The target was a DUF4307 domain-containing protein from Candidatus Phosphoribacter hodrii, possibly just one domain of the full protein. The site comprised β-strands and adjoining loops, and the binder was a 116-residue nanobody. All structures and outcomes described here were computed, so they are plausible predictions that no measurement has confirmed.

Target sequence: MSSQRPRITPGTGKWWALGIAFTLAFTGFASWKVLSVADQAIDVTLTAVSVVDDRTTVVTFDLHRPPAQAVVCTVQAQDQRKAVVGTVTVDLPPATERTTTHQVTVKTTTRAFTGLVHDCVRA

Starting nanobody: EVQLVESGGGLVQAGGSLRLSCAASGSIADFKFVGWYRQAPGKQRVVVASISSTGALTYSNSVKGRFTISRDNAKNTVYLQMNSLKPEDTAVYYCWLKDYGKPNYWGQGTQVTVSS

Folding the sequences together gives this model.
Amino acid sequence: MSSQRPRITPGTGKWWALGIAFTLAFTGFASWKVLSVADQAIDVTLTAVSVVDDRTTVVTFDLHRPPAQAVVCTVQAQDQRKAVVGTVTVDLPPATERTTTHQVTVKTTTRAFTGLVHDCVRA
Amino acid sequence: EVQLVESGGGLVQAGGSLRLSCAASGSIADFKFVGWYRQAPGKQRVVVASISSTGALTYSNSVKGRFTISRDNAKNTVYLQMNSLKPEDTAVYYCWLKDYGKPNYWGQGTQVTVSS
């Protein structure tokens, strides 16, 4: 039958106010940090892979980055065992748009099964 | 100093095609990037397509699947094949070269107008 009500004592309100203020400040700071990191993120979306012949694979991807940011990407082609059979490092120019499409030809030592973008970093 | 001369612009109806050419007075094979920008009235100049020194192709999302960039290093010429043209493609198209730590080199531009 007992219900526990919070005790209300003189002076407790300032501790609640400090707790609320700290929580709002921390949440605001954390939100600002998350948004700042997301604005500077470089993301890649693989859109197509075409194995042209035993020595040539074409990898197409979308690059998402801050406008005017030049990027260097490492693009790989792999066989069925996931061994790298070709790799190339390419410079991608800055652009006004956040998202651009890129097509990279990878020369391979043997016929590839697939391709991927290993990483992209700021130039 | 490299000089750039664009050609192939003009008036075309929506759904039509044009091929732009950019002849360079020197070797384009040595430049880090060669390509095309465009500037619509009242807007900033934006990338359309480019080719890197390693052969990587870049396209703006607004033109992917419709435009194709190519080059002929022996002729020092860059081409832009524009298919399925839309009225929003109306702009001045500029040939562009970029090299290590140097300012951009621009052509004089060629007008492309797509009527609806």
């Amino acid at each position: 039958m007992s219900s526990q009500r919070p005790r209300i004592t003189p002076g407790t309100g300032k501790w609640w106010a400090l707790g609320i203020a700290f929580t709002l400040a921390f949440t605001g700071f954390a939100s600002w940090k998350v948004l700042s990191v997301a604005d500077q993120a470089i993301d890649v979306t693989l859109t197509a892979v075409s194995v042209v012949d035993d020595r040539t694979t074409v990898v197409t991807f979308d690059l998402h980055r801050p406008p005017a940011q030049a990027v260097v990407c490492t693009v790989q082609a792999q066989d069925q065992r996931k061994a790298v059979v070709g790799t190339v490092t390419v410079d991608l120019p800055p652009a006004t748009e956040r998202t651009t499409t890129h097509q990279v030809t990878v020369k391979t030592t043997t016929r590839a099964f697939t391709g991927l973008v290993h990483d992209c970093v700021r130039a | 100093e490299v000089q750039l001369v664009e050609s192939g612009g003009g008036l075309v109806q929506a759904g039509g095609s044009l091929r732009l050419s950019c002849a360079a007075s020197g070797s384009i094979a040595d430049f880090k990037f060669v390509g095309w920008y465009r500037q619509a009235p009242g807007k900033q100049r934006v990338v359309v397509a480019s080719i890197s020194s390693t052969g990587a192709l870049t396209y703006s999302n607004s033109v992917k699947g419709r435009f194709t960039i190519s080059r002929d290093n022996a002729k020092n010429t860059v081409y832009l094949q524009m298919n399925s043209l839309k009225p929003e493609d109306t702009a001045v198209y500029y040939c562009w070269l970029k090299d290590y730590g140097k300012p951009n080199y621009w052509g004089q531009g060629t007008q492309v107008t797509v009527s609806s």

Residues are numbered sequentially along each chain, not by an antibody scheme. In the starting model, the nanobody's CDR2 lay along a target strand, with L57 and Y59 making backbone-to-backbone hydrogen bonds to target Q103 and T101. Between them, T58 engaged target P93 and H102. In CDR1, F33 rested on target D91, L92 and P93, and K32 formed a salt bridge with D91. The framework met the target loop at T96 and E97, while its K64 paired with target D62.

Each round mutated the best nanobody so far, called the reference, and was judged against it.

Round 1 tried T58Y in CDR2, and the modelled interface deteriorated sharply. The threonine had sat against target P93 and H102 and hydrogen-bonded to the histidine, whereas the variant could not be placed reliably. Tyrosine also carries a hydroxyl, but at the far end of a ring that was probably too bulky here.

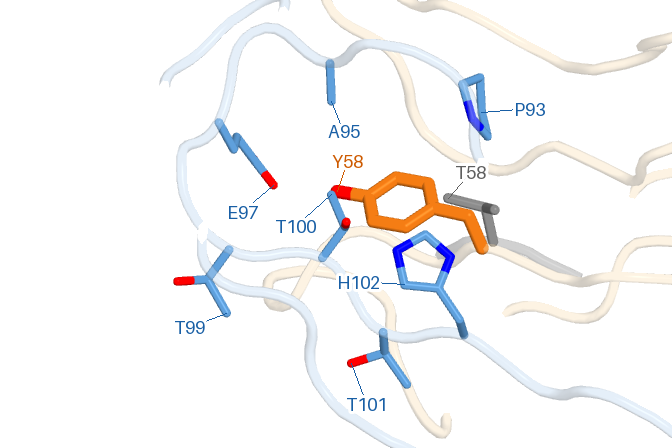
T58Y overlaid on the earlier pose near target P93 and H102, with the old side chain gray, the new one orange and target residues blue. Only one of the repeated predictions is pictured each time, with dashes for its possible hydrogen bonds; the text follows the consensus of the predictions, so the two can differ.

Round 2 combined K32R+S50K+Y59L and gave a much poorer predicted binder. Binder K32 had paired with target D91, S50 in CDR2 had grazed target P93, and Y59 had bonded to the backbone of target T101. No dependable pose remained. A long, charged lysine may have fitted badly beside the proline, but any of the three mutations could have been responsible.

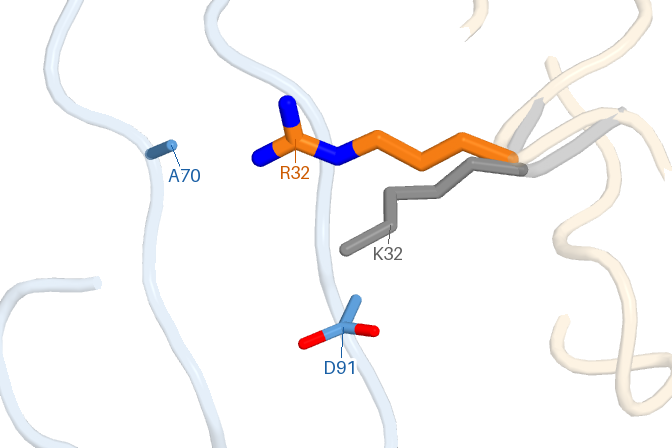
K32R overlaid on the earlier pose, with target A70 and D91.

In round 3, F33M+T58V was strongly disfavored by the calculation. Both original side chains had leaned on target P93, and the new contacts were uncertain. Methionine gave up the flat ring in CDR1, while valine kept threonine's shape without the hydroxyl for bonding to target H102. Either loss might have mattered.

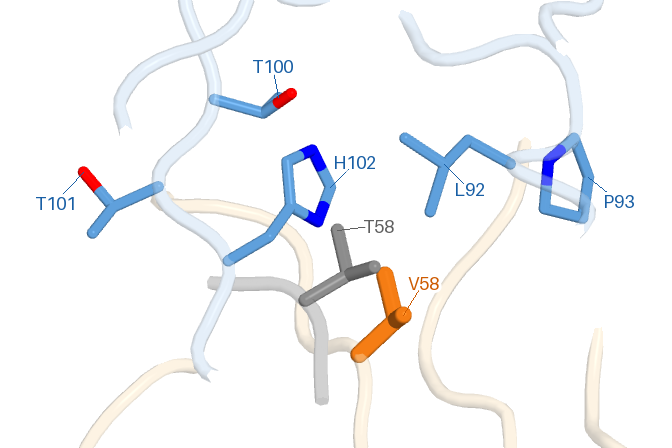
T58V beside target P93 and H102.

Round 4 made the single mutation F33V, which was far inferior by the score. Phenylalanine had spanned target D91, L92 and P93, and with valine the model found no convincing placement. Aromatic faces pack well against proline rings, and a short, branched side chain probably could not cover the same surface.

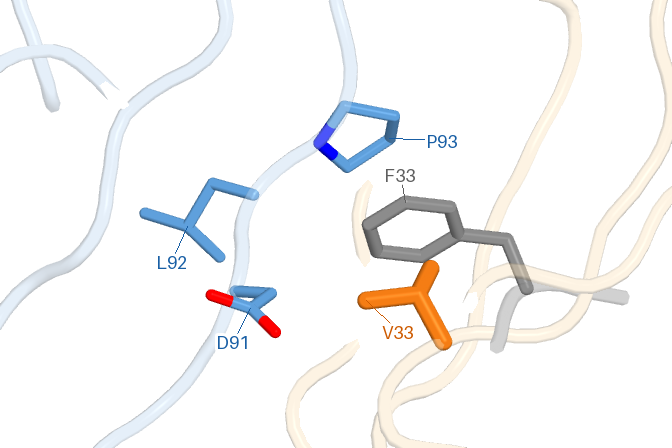
F33V with target D91, L92 and P93.

With F33Y+A56L in round 5, the modelled interface deteriorated greatly. Tyrosine preserved the ring that had faced target P93 but added a hydroxyl, and leucine enlarged a CDR2 alanine that already touched target V90. Crowding at either spot was plausible, though there was no trustworthy pose to distinguish them.

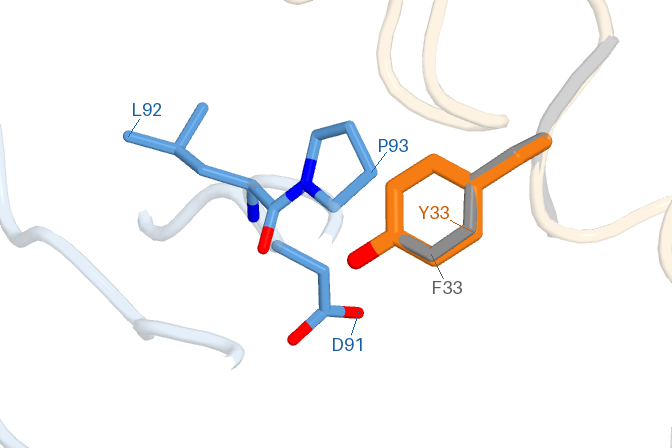
F33Y overlaid on the earlier pose, with target D91, L92 and P93.

Round 6 introduced T54Q in CDR2, and the modelled interface improved. Threonine had only brushed target T89 and V90. Glutamine lay against V90 and hydrogen-bonded to both the backbone and the side chain of target D91. Its extra length apparently brought an amide to polar groups that threonine could not reach. This variant became the reference.

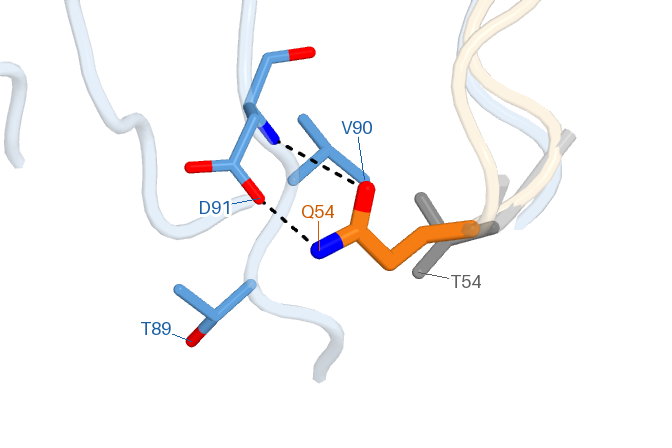
T54Q with target T89, V90 and D91.

Round 7 added K32R+F33Q+A56G, producing a far poorer predicted binder. The original residues had together covered the target from V90 to P93, and the variant's position was unresolved. Exchanging the aromatic ring for a polar amide and removing the methyl group beside target V90 probably cost packing. The arginine's effect could not be separated out.

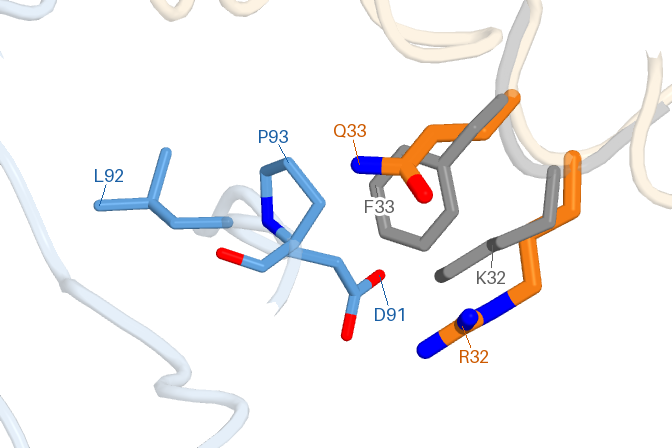
F33Q and K32R overlaid on the earlier pose, near target D91, L92 and P93.

In round 8, T58S was markedly inferior by the score. Serine retained the packing against target P93 and H102 and the hydrogen bond to H102, so the local contacts did not explain the result. Elsewhere, binder Q54 lost its bond to the backbone of target D91, suggesting that removing a methyl group had subtly shifted the fit.

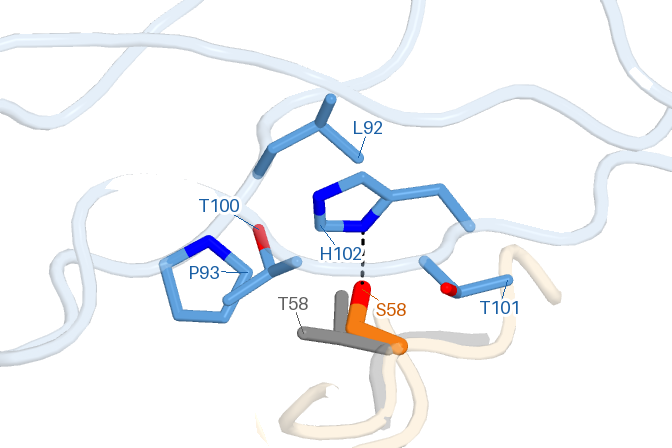
T58S among target L92, P93, T101 and H102.

S52T+Q54T, in round 9, was strongly disfavored by the calculation. Within CDR2, S52 had made only glancing contact with target D91, while Q54 had hydrogen-bonded to it. The variant had no reliable pose. Losing the glutamine's reach may have contributed, as may the extra methyl group at position 52.

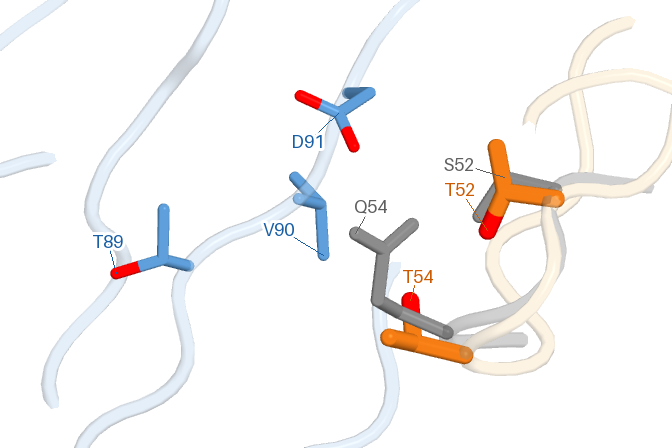
Q54T and S52T with target T89, V90 and D91.

Round 10 tested T58N, and the modelled interface deteriorated severely. Threonine's contacts with target P93 and H102 gave way to an uncertain placement. Asparagine can form hydrogen bonds, but its longer, planar side chain probably had an unsuitable geometry for a spot occupied by a compact hydroxyl.

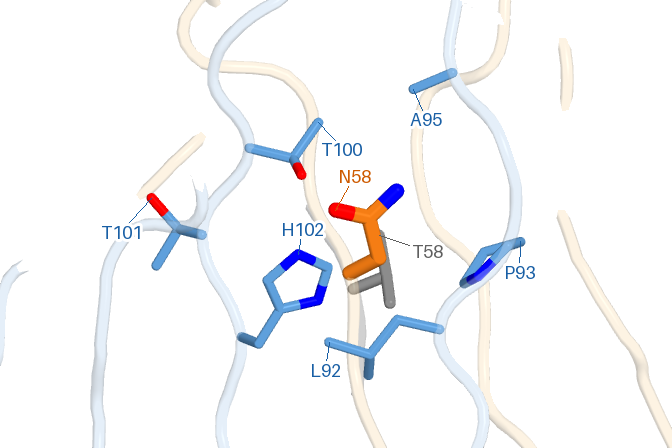
T58N overlaid on the earlier pose, near target P93, A95 and H102.

F33G, in round 11, made a much poorer predicted binder. Glycine removed the whole side chain that had covered target D91, L92 and P93, and the model could not settle on a complex. As with valine, the likely cause was lost packing, perhaps compounded by a more flexible CDR1.

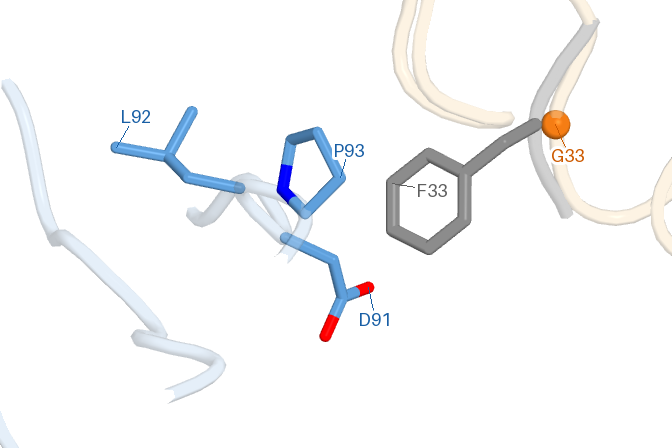
F33G overlaid on the earlier pose, with target D91, L92 and P93.

Round 12 brought D30S+Q54T+N104D, which was about level by the score. Binder positions 30 in CDR1 and 104 in CDR3 had no persistent target contact before or after. Threonine at 54 again merely skimmed target T89 and V90, and binder T58 lost its packing against target P93, but framework V47 gained a backbone hydrogen bond to target T96. These changes may have offset one another. Giving up Q54 was therefore tolerable in some combinations, which cast suspicion on S52T in round 9. The reference stayed unchanged.

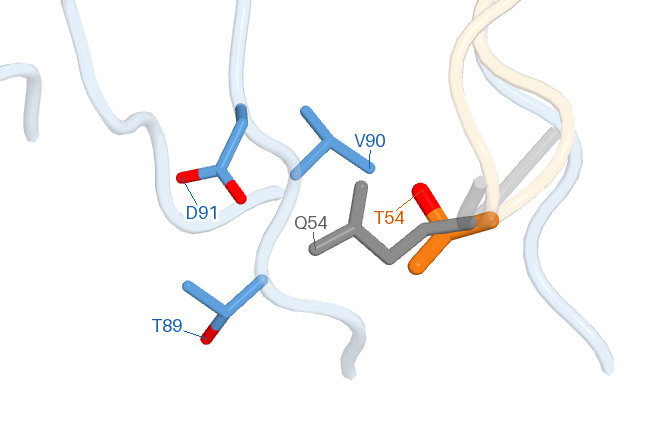
Q54T beside target T89, V90 and D91.

Round 13 paired F33W+P103K and gave a far better predicted binder. Tryptophan kept the contacts with target D91, L92 and P93, extended to P94, and hydrogen-bonded to the backbone of D91. Its larger ring system and NH donor seemed well suited to consecutive prolines beside an accessible backbone. Binder V47 also gained the backbone bond to target T96. In exchange, binder K32 lost its salt bridge to target D91, S60 its hydrogen bond to target E97, and N61 its packing against target T99.

Position 103 in CDR3 made no lasting contact as either proline or lysine, so tryptophan was the likelier cause, although it was never tested alone. Both mutations joined T54Q in the new reference.

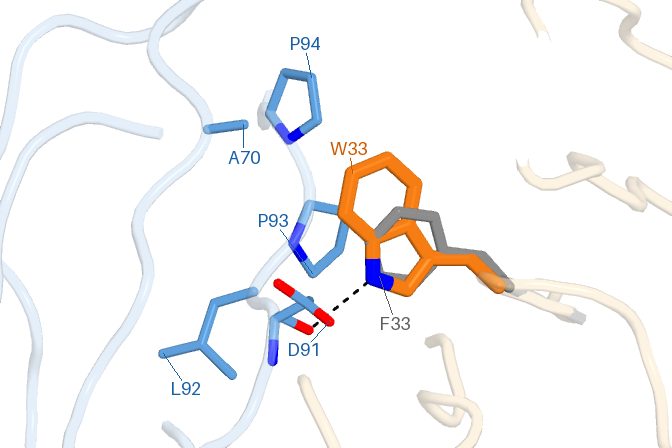
F33W with target D91, L92, P93 and P94.

In round 14, K32E+G55D+L57I was heavily disfavored by the calculation. Binder K32 had rested against target D91, G55 had lightly touched target Q103, and L57 had both packed against Q103 and bonded to its backbone. No credible pose emerged. Glutamate may have repelled the target aspartate, while replacing glycine or adding a β-branched isoleucine could have strained CDR2.

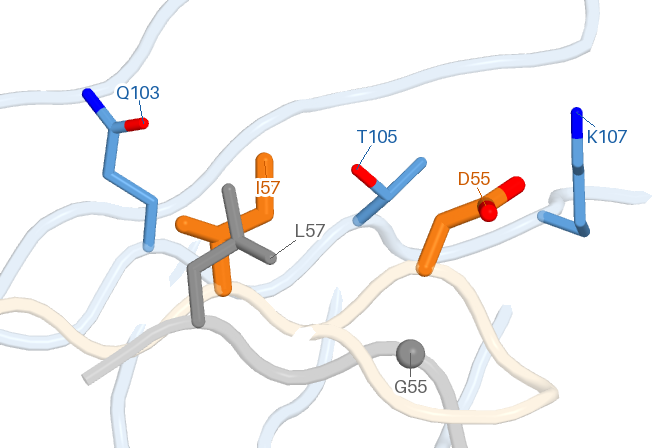
L57I and G55D near target Q103, T105 and K107.

Round 15 tried N104D alone, leaving the modelled interface essentially unchanged. Neither asparagine nor aspartate at this CDR3 position consistently touched the target, which probably explained why the added charge mattered so little. The reference was kept.

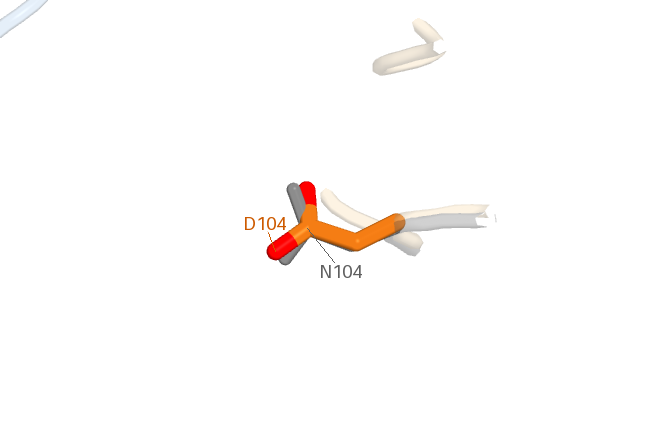
N104D, with no target residue close enough to be drawn.

Round 16, F31Y+W33F+Q54A, was inferior by the score. Restoring phenylalanine forfeited the contact with target P94 and the ring's bond to the D91 backbone. Alanine at 54 lost the glutamine's bonds to D91 and scarcely reached target T89 and V90. Binder V47 also released target T96, while position 31 in CDR1 made no stable contact either way. The result was consistent with useful roles for W33 and Q54, without dividing the loss between them.

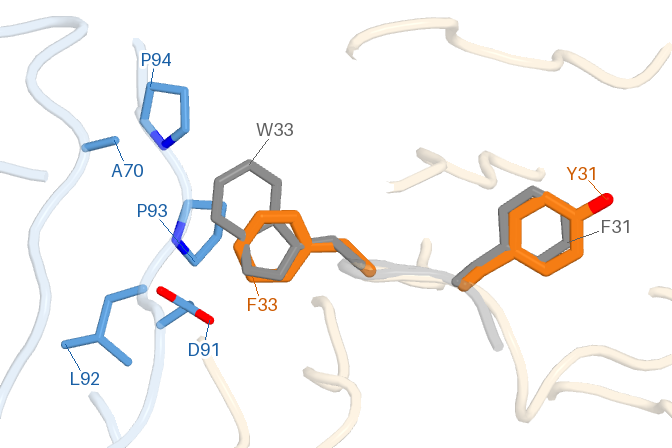
W33F and F31Y with target D91, L92, P93 and P94.

Round 17, T58S+K102G+N104D, was superior by the score. Serine packed against and hydrogen-bonded to target H102 just as threonine had, and both CDR3 positions remained without regular target contact, so the contacts did not account for the gain. N104D alone had been neutral, and T58S alone had been very unfavorable in an earlier reference. Serine may have fitted differently once W33 was present, or K102G may have acted indirectly through the shape or charge of CDR3. All three mutations were carried forward.

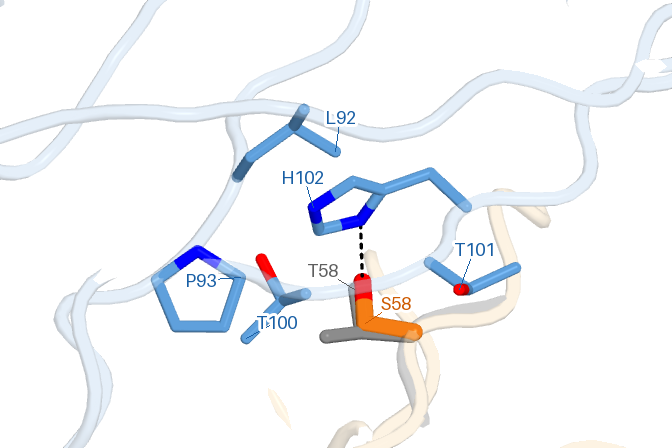
T58S with target L92, P93, T100, T101 and H102.

The round 17 variant was the best overall and a far better predicted binder than the starting nanobody. It carried F33W+T54Q+T58S+K102G+P103K+N104D, and its interface was modelled with confidence.

Final nanobody: EVQLVESGGGLVQAGGSLRLSCAASGSIADFKWVGWYRQAPGKQRVVVASISSQGALSYSNSVKGRFTISRDNAKNTVYLQMNSLKPEDTAVYYCWLKDYGGKDYWGQGTQVTVSS

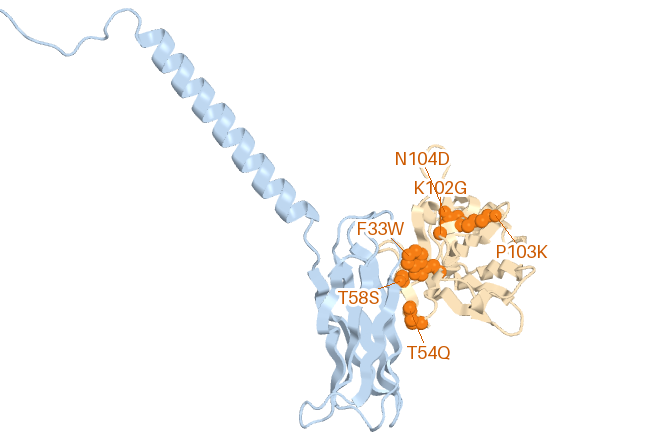
The whole final complex, with the target pale blue, the binder pale orange and side chains that differ from the start as orange spheres.

Taken together, the predictions favored a binder that covered the target from V90 to P94 while pairing with the strand at T101 and Q103. At binder position 33 they preferred a large aromatic side chain, with tryptophan in the best designs covering the prolines and bonding to the target backbone. At position 54 they favored glutamine, long and polar enough to reach target D91, and this was the only gain traced to a single mutation. Position 58 suited a small hydroxyl side chain facing target H102, with the choice of threonine or serine apparently depending on the rest of the sequence. Around these, the best design kept binder K32 against target D91, A56 against target V90, the backbone pairing of L57 and Y59, and framework contacts from V46, V47 and N61 to the target's A95–E97 loop and from K64 to target D62.

The predictions argued against small side chains at binder position 33 and against tyrosine or asparagine at 58. Replacing K32, S50, S52, G55, A56, L57 or Y59 in the binder was disfavored too, but only ever in combinations, so those warnings were less certain.